# Designing a helical minibinder against ribosomal protein uS10c

A methionine projected from a helix at this site on the small ribosomal subunit protein uS10c, beside a hydrophobic stretch of β-strand. A 65-residue minibinder was modelled against this surface. All structures and binding effects came from computation, and none was measured.

Target sequence: MENINKNKIRIKLKTYNYKLLKISCDSIITAAKITNTKIIGPIPIPTRRKIYCVLRSPHVDKDSREHFEIKIHTKLIDIHKPSAKTIDALMKLNIPAGVEVEVKL

Starting binder: SEEEDIIMLLKLFALFLKVQQSDDEEVMKEFIEAVREILRKSKNPEVKMIAKSALKKVLKKEAEQ

Structure prediction before any mutation:
Amino acid sequence: MENINKNKIRIKLKTYNYKLLKISCDSIITAAKITNTKIIGPIPIPTRRKIYCVLRSPHVDKDSREHFEIKIHTKLIDIHKPSAKTIDALMKLNIPAGVEVEVKL
Amino acid sequence: SEEEDIIMLLKLFALFLKVQQSDDEEVMKEFIEAVREILRKSKNPEVKMIAKSALKKVLKKEAEQ
């Protein structure tokens, strides 16, 4: 039933900095296009928000709390039927620090 | 075969990214074994060269501060 992973790779990019995300996505897309590989994406994933509840003192006022919001930007790029040249190009990319890259096969 | 070479390269690529983002010694061992598997099994010089290049890049980064 789940036997579809050898002709497709999915690259997930996560970062707090959307400008770095755009640069990284553009680099990956360019590398794939140069090698004439079919690309699907970048697929936008809803921004995940993390909320921190911060207390101003050790003693909790149950009616008064502060929180901070941190946004994590995520995009997916699917590459279909990558060739050896495609993989070589991807390995030569310099992804900026601060962008988490995960590959699912 | 060419399909087997691509599968080995994809596994190498996934490990290549993990090694560059992590200091985990076990991930490094897995990466090196993936390189060795390609060099042992592949008959395609281009595929072998890609594996060697990936290894050199990982080792060069480890040598830099």
């Amino acid at each position: 039933m789940e036997n579809i992973n050898k002709n497709k790779i999915r690259i997930k990019l996560k970062t707090y900095n959307y400008k770095l995300l755009k640069i990284s996505c553009d680099s990956i897309i360019t590398a794939a296009k140069i090698t004439n590989t079919k690309i699907i994406g970048p697929i936008p994933i809803p921004t995940r928000r993390k909320i921190y509840c911060v207390l101003r003192s050790p003693h909790v006022d149950k009616d008064s709390r502060e929180h901070f919001e941190i946004k994590i930007h995520t995009k997916l790029i699917d590459i279909h039927k990558p060739s050896a040249k495609t993989i070589d190009a991807l390995m030569k990319l310099n992804i900026p620090a601060g962008v988490e890259v995960e590959v699912k096969l | 075969s060419e399909e087997e070479d691509i599968i080995m390269l994809l596994k190498l690529f996934a490990l290549f990214l993990k090694v560059q983002q992590s200091d985990d010694e076990e991930v490094m061992k897995e990466f090196i074994e993936a390189v060795r598997e390609i060099l042992r099994k592949s008959k395609n010089p281009e595929v072998k060269m890609i594996a060697k290049s990936a290894l050199k890049k990982v080792l060069k980064k480890e040598a830099e501060q």

The binder's first helix laid L12, F13 and F16 against that methionine, target M91. Its third helix placed I50 against target A84 and D88, and hydrogen-bonded through K57 to the target's backbone. Each trial applied several binder edits to the best design so far, termed the parent sequence.

## 1. Trial E3F/L12K/F16T

Relative to the parent sequence, E3F/L12K/F16T sharply lowered the predicted affinity. No reliable complex was obtained. Binder E3 had made no lasting contact, whereas L12 and F16 had both covered target M91. A charged lysine and a small, polar threonine probably offered the methionine poor shelter.

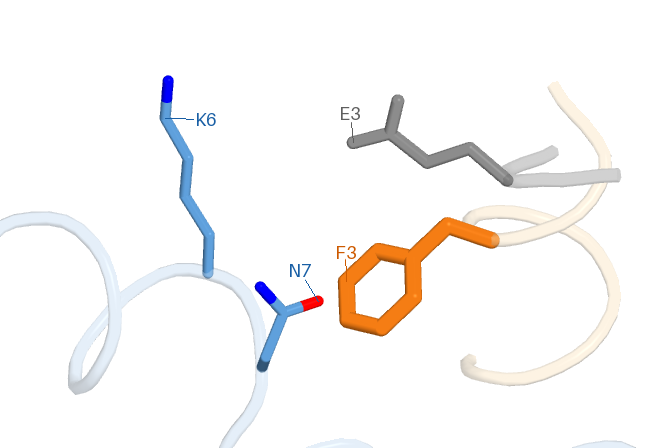
Binder edit E3F near target K6 and N7, with the old side chain gray, the new one orange and target residues blue. Only one of the repeated predictions is pictured each time, with dashes for its possible hydrogen bonds; the text follows the consensus of the predictions, so the two can differ.

## 2. Trial L12F/F16Y/L17A/I50Q

Predicted binding with L12F/F16Y/L17A/I50Q worsened greatly. Both new aromatics still lay against target M91, and Y16 hydrogen-bonded to its backbone. However, binder A17 only grazed target V103, and Q50 traded packing against target A84 for a backbone hydrogen bond. Binder I6 and L10 also lost contact with target A84 and P82, respectively. The added polar bonds apparently could not replace the hydrophobic packing.

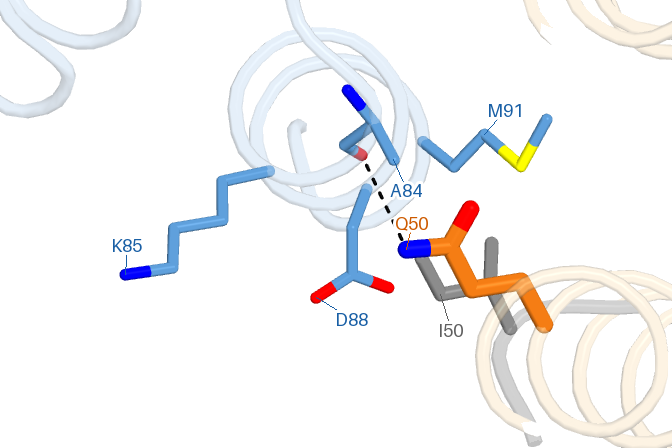
Binder edit I50Q with target A84, K85, D88 and M91.

## 3. Trial L9T/K11M/L12Y/K57L

For the L9T/K11M/L12Y/K57L variant, the computed strength of binding shrank markedly. Its placement on the target was uncertain. Threonine offered less nonpolar surface than binder L9 had presented to target A84 and I87, tyrosine added bulk beside target M91, and leucine could not form K57's hydrogen bonds. Binder K11 had been peripheral, but no single cause could be isolated.

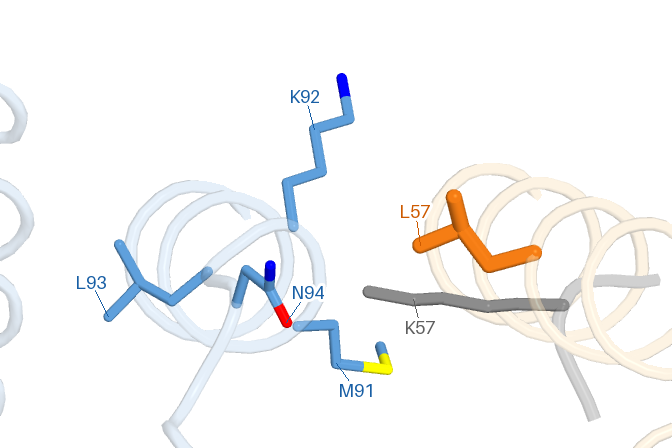
Binder edit K57L with target M91, K92, L93 and N94.

## 4. Trial I6P/L10F/L12H

I6P/L10F/L12H registered a drop in predicted affinity. Binder F10 reached target T86 and L90 but left L105, while H12 no longer engaged target M91 and binder Q21 lost its hydrogen bond to the backbone of target V101. Binder P6 retained contact with target S83 and A84, although proline, lacking an amide hydrogen, may have strained the first helix.

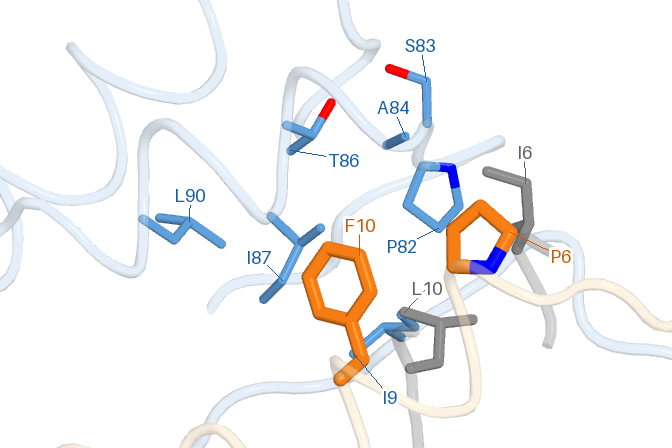
Binder edits L10F and I6P with target I9, P82, S83, A84, I87 and L90.

## 5. Trial L10M/A14D/E46Q/I50R

When L10M/A14D/E46Q/I50R was introduced, the prediction was impaired binding. This occurred even though binder M10 extended to target K6 and K8, and R50 formed a salt bridge with target D88. Binder I6 withdrew from target S83 and A84, Q46 made no persistent contact, and D14 put a carboxylate beside the nonpolar target V103 and L105, which was plausibly costly.

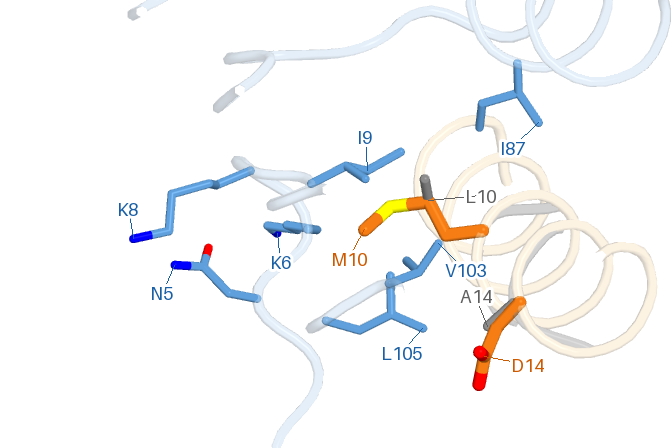
Binder edits L10M and A14D with target K6, K8, I9, I87, V103 and L105.

## 6. Trial L9K/L10D/L17A/Q21H

L9K/L10D/L17A/Q21H severely hurt predicted binding. No dependable binding mode emerged. Binder L9 and L10 had both rested against target I87, so charging them together probably disrupted that hydrophobic patch. Further along the helix, the edits shortened the side chain facing target V103 and removed the glutamine bonded to target V101.

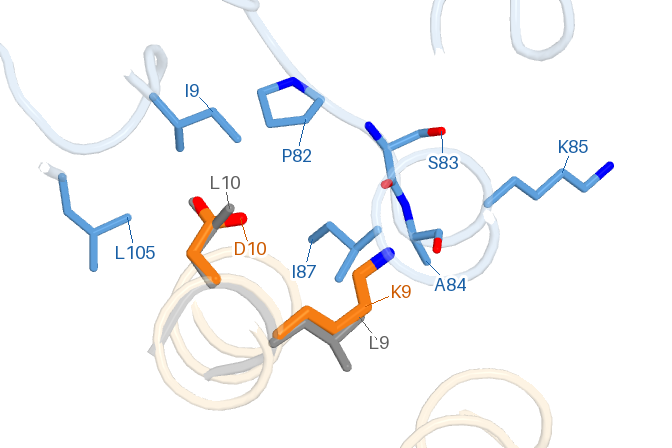
Binder edits L10D and L9K, laid onto the parent's pose, with target I9, P82, A84, I87 and L105.

## 7. Trial I6M/V47P/K57F

Compared with the parent sequence, I6M/V47P/K57F neither raised nor lowered the predicted affinity appreciably. Binder M6 shifted from target A84 toward P82, while P47 and F57 had no stable partners. Binder L10 lost target P82 and I87, but E46 and I50 gained target A84 and M91, respectively. K57's hydrogen bonds thus seemed dispensable here, perhaps offset by the new packing. The edits were not retained.

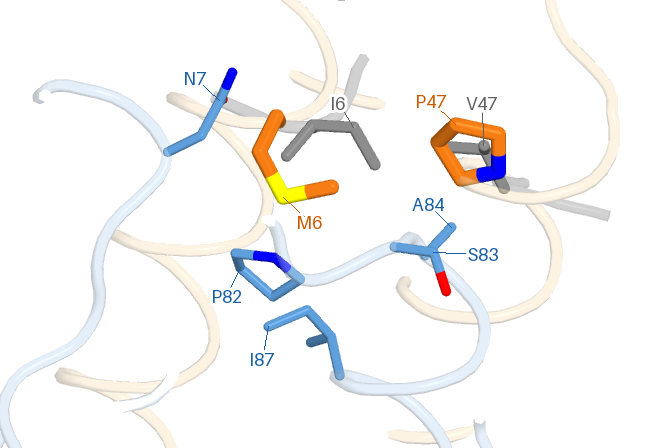
Binder edits I6M and V47P with target P82, S83, A84 and I87.

## 8. Trial E2Y/L10K/A14K/K52R

Predicted binding with E2Y/L10K/A14K/K52R improved, and this variant became the parent sequence. Binder K14 lay against target V103 and L105, where alanine had only brushed V103. Binder K10 kept target I9 and L105 while giving up P82 and I87, and F13 gained target I11. Binder Y2 skimmed target S83 and A84, and R52 remained outside the interface. Lysine's methylene chain can cover nonpolar residues while its charge stays solvated, which may have suited this edge of the site.

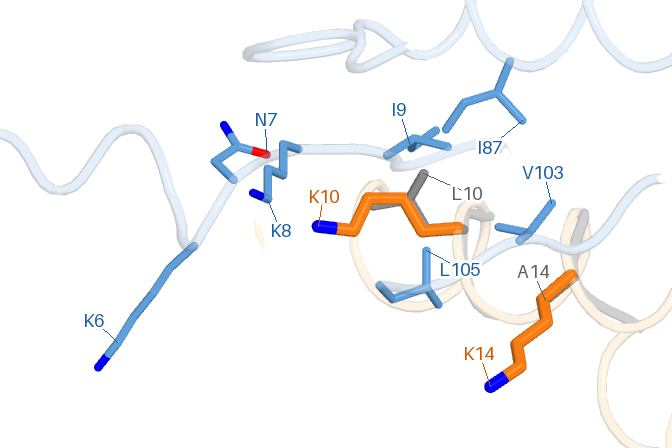
Binder edits L10K and A14K with target I9, I87, V103 and L105.

## 9. Trial I6F/F13M/I50H

For I6F/F13M/I50H, the modelled strength of binding fell steeply. The variant could not be positioned reliably. Binder F13 had bridged target I9, I11, L90, M91 and V103, a hollow that flexible methionine may have filled less well than a rigid ring. The rings introduced at binder positions 6 and 50 could also have crowded the target helix around A84.

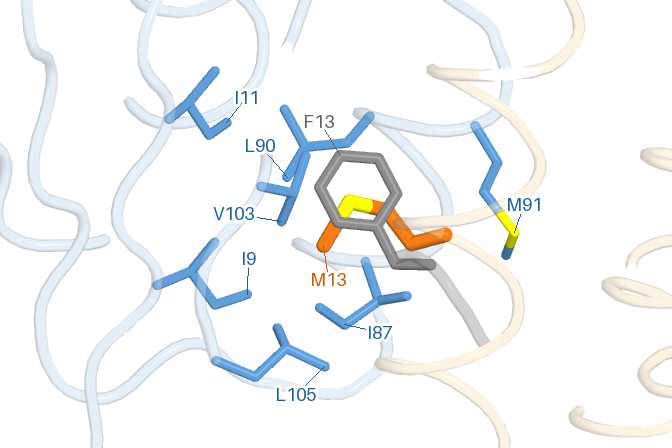
Binder edit F13M with target I9, I11, L90, M91 and V103.

## 10. Trial K10M/K11R/D24S/K60A

K10M/K11R/D24S/K60A left the predicted affinity essentially flat, and the parent sequence stood. Binder M10 added target P82 to its contacts with I9 and L105, and Y2 gained a hydrogen bond to the backbone of target A84. Binder R11 stayed marginal, and positions 24 and 60 stayed clear of the target. Methionine's tolerance here suggested that position 10 depended more on a long aliphatic chain than on positive charge.

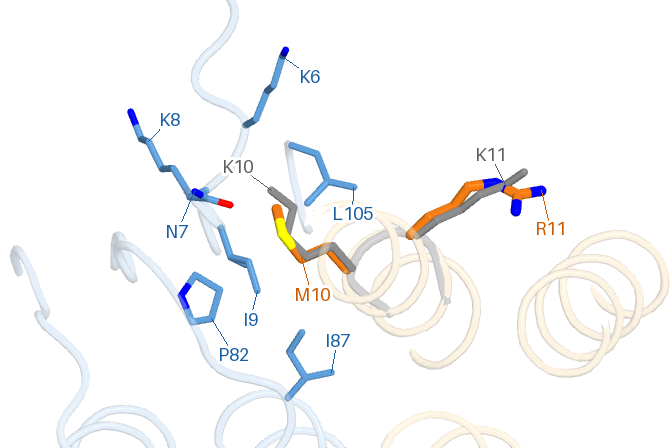
Binder edits K10M and K11R with target I9, P82 and L105.

## 11. Trial I6A/L9T/F13L/F16M

Once I6A/L9T/F13L/F16M was introduced, the computed verdict was severe impairment. No trustworthy pose was found. Every edit reduced a hydrophobic side chain on the binder's first helix, including both phenylalanines against target M91. The cumulative loss of buried surface, from target A84 across to V103, was the likely cause.

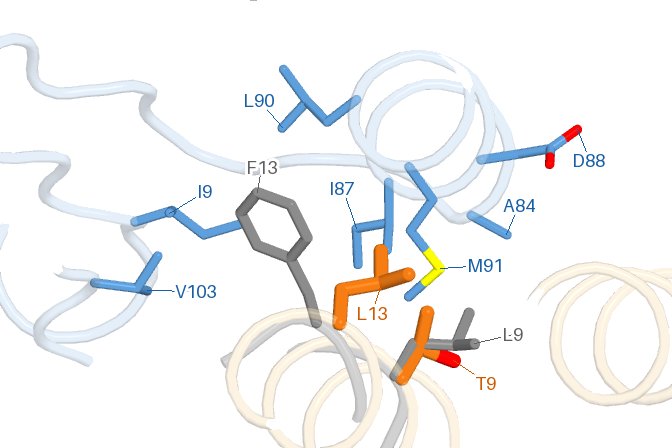
Binder edits F13L and L9T, laid onto the parent's pose, with target I9, A84, I87, L90, M91 and V103.

## 12. Trial Y2L/E46W/I50T/K57E

Y2L/E46W/I50T/K57E did great harm to predicted binding. The complex could not be modelled with confidence. Binder Y2 had been only lightly involved, but the other edits altered the third helix's contacts together. Tryptophan replaced an acid beside target K85, threonine offered less cover for target A84, and glutamate could not donate hydrogen bonds to the backbone of target M91 and L93.

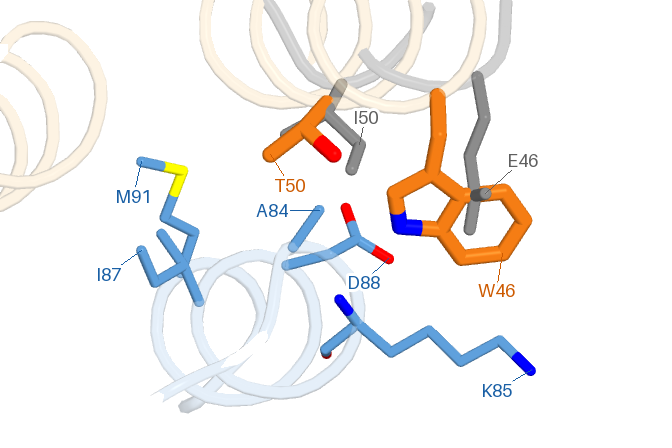
Binder edits I50T and E46W with target A84, K85 and D88.

## 13. Trial Y2Q/K10E/E46D/I50Q

Against the parent sequence, Y2Q/K10E/E46D/I50Q lowered the expected affinity considerably. Binder E10 preserved contact with target I9 and L105, so its contacts explained little. The clearer losses lay at the start of the target helix: binder Q2 and D46 disengaged, Q50 kept target D88 but lost A84, and I6 left target S83 and A84. That end of the interface appeared to have loosened.

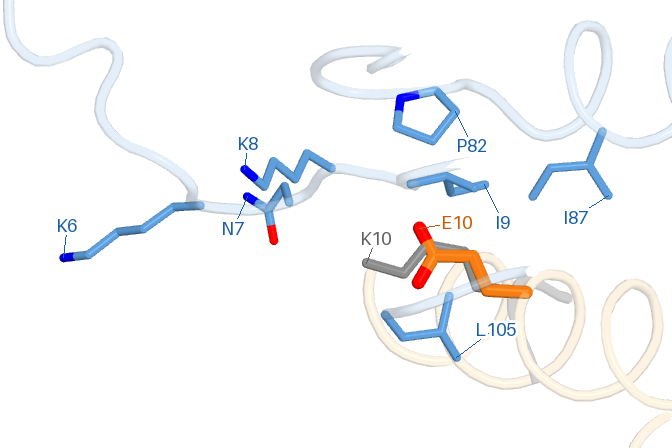
Binder edit K10E with target I9, P82, I87 and L105.

## 14. Trial K14A/F16H/L17H/A54K

Modelled binding with K14A/F16H/L17H/A54K deteriorated sharply. No credible docking arrangement remained. Alanine removed the chain that had covered target V103 and L105, while polar histidines replaced the binder's hydrophobic contacts with target M91, V101 and V103. Binder K54 also put a long, charged residue near target M91. Both the strand and the methionine probably lost nonpolar cover.

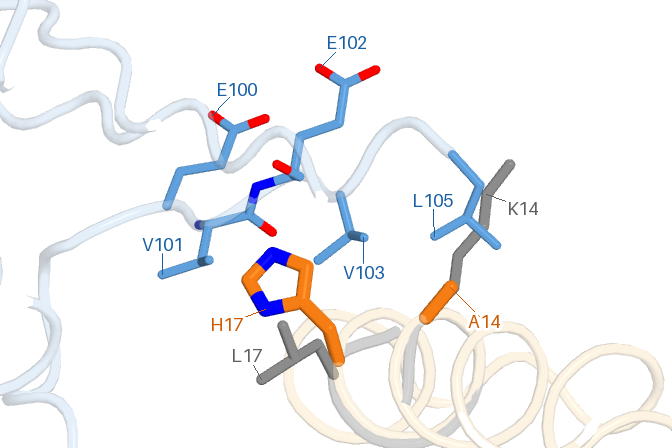
Binder edits L17H and K14A, laid onto the parent's pose, with target V101, V103 and L105.

## 15. Trial L17V/S53R/E62V

For the L17V/S53R/E62V variant, the predicted strength of binding grew, and it was adopted as the parent sequence. Binder V17 maintained contact with target V101 and V103, and V62 lay away from the interface. Where serine had been unengaged, binder R53 formed a salt bridge with target D88 and leaned against target K92, despite their like charges. Binder K57 added hydrogen bonds to target N94 and the K92 backbone. This polar network was a plausible, though not isolated, source of the gain.

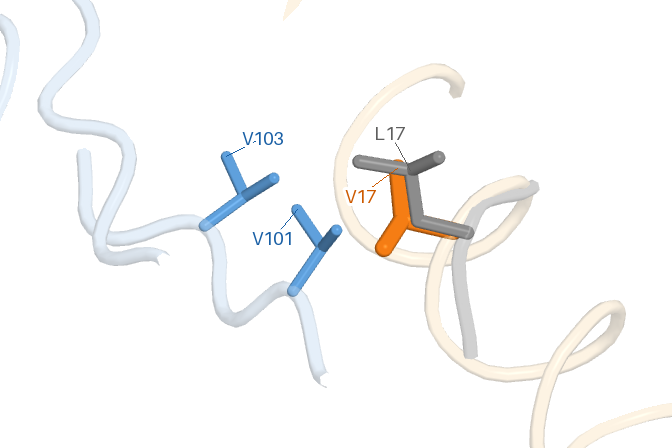
Binder edit L17V with target V101 and V103.

## 16. Trial K10V/L12I/E46W/K57T

K10V/L12I/E46W/K57T showed a decline in computed affinity and was set aside. Binder V10 kept target I9 and L105 but lost P82 and the hydrogen bond that K10 had by then formed with the backbone of target K6. Binder I12 still met target M91, as A54 now did, but W46 only brushed target A84 and K85, and T57 lost all of lysine's hydrogen bonds. The shorter side chains at 10 and 57 probably lacked the necessary reach.

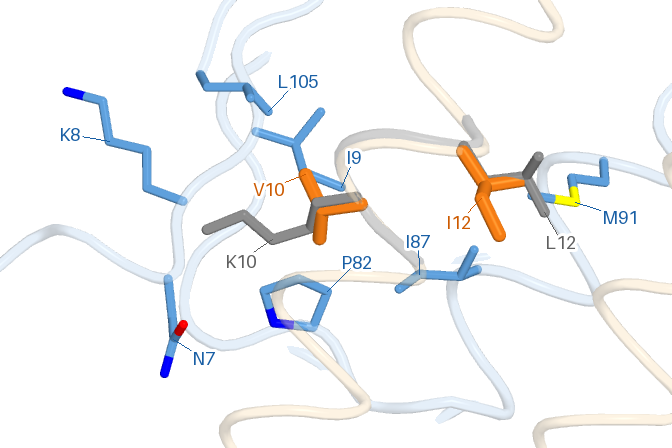
Binder edits K10V and L12I with target I9, P82, M91 and L105.

## What the predictions favored

The best design came from trial 15 and carried E2Y/L10K/A14K/L17V/K52R/S53R/E62V. It was predicted to bind better than the starting binder, with a confidently modelled interface.

Final binder: SYEEDIIMLKKLFKLFVKVQQSDDEEVMKEFIEAVREILRKSKNPEVKMIARRALKKVLKKVAEQ

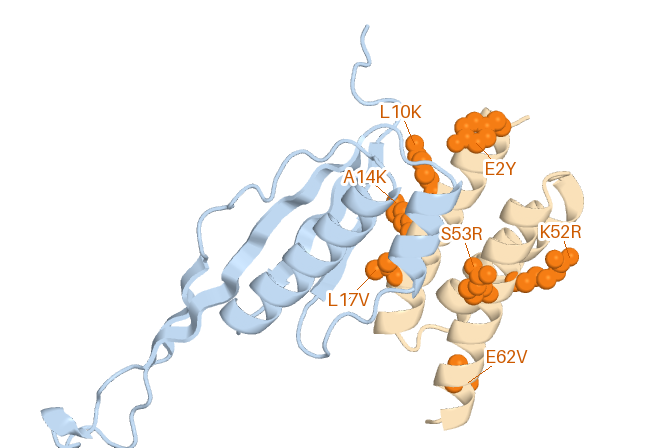
The final complex, with the target pale blue, the binder pale orange and side chains that differ from the start as orange spheres.

The predictions favored a hydrophobic first helix, with binder F13 spanning target I9, I11, L90, M91 and V103, binder L12 and F16 covering M91, and binder L9 facing target A84 and I87. Position 17 accepted leucine or valine against the strand, and position 6 isoleucine or methionine near target S83. At the rim, they favored long chains: lysine or methionine at 10, and lysine at 14. Binder Q21 supplied a hydrogen bond to the backbone of target V101.

On the third helix, the preferred arrangement was binder I50 against target A84, E46 beside target K85 and R53 paired with target D88. Binder K57 bonded to the target's M91 to N94 segment, although one variant lost its hydrogen bonds without a predicted penalty.

Because edits came in groups, these preferences remained inferences. The predictions argued against replacing binder positions 9, 12, 13 and 16, placing acids at 10 or 14, putting alanine or histidine at 17, and introducing polar residues at 50, even where these formed a new hydrogen bond or salt bridge.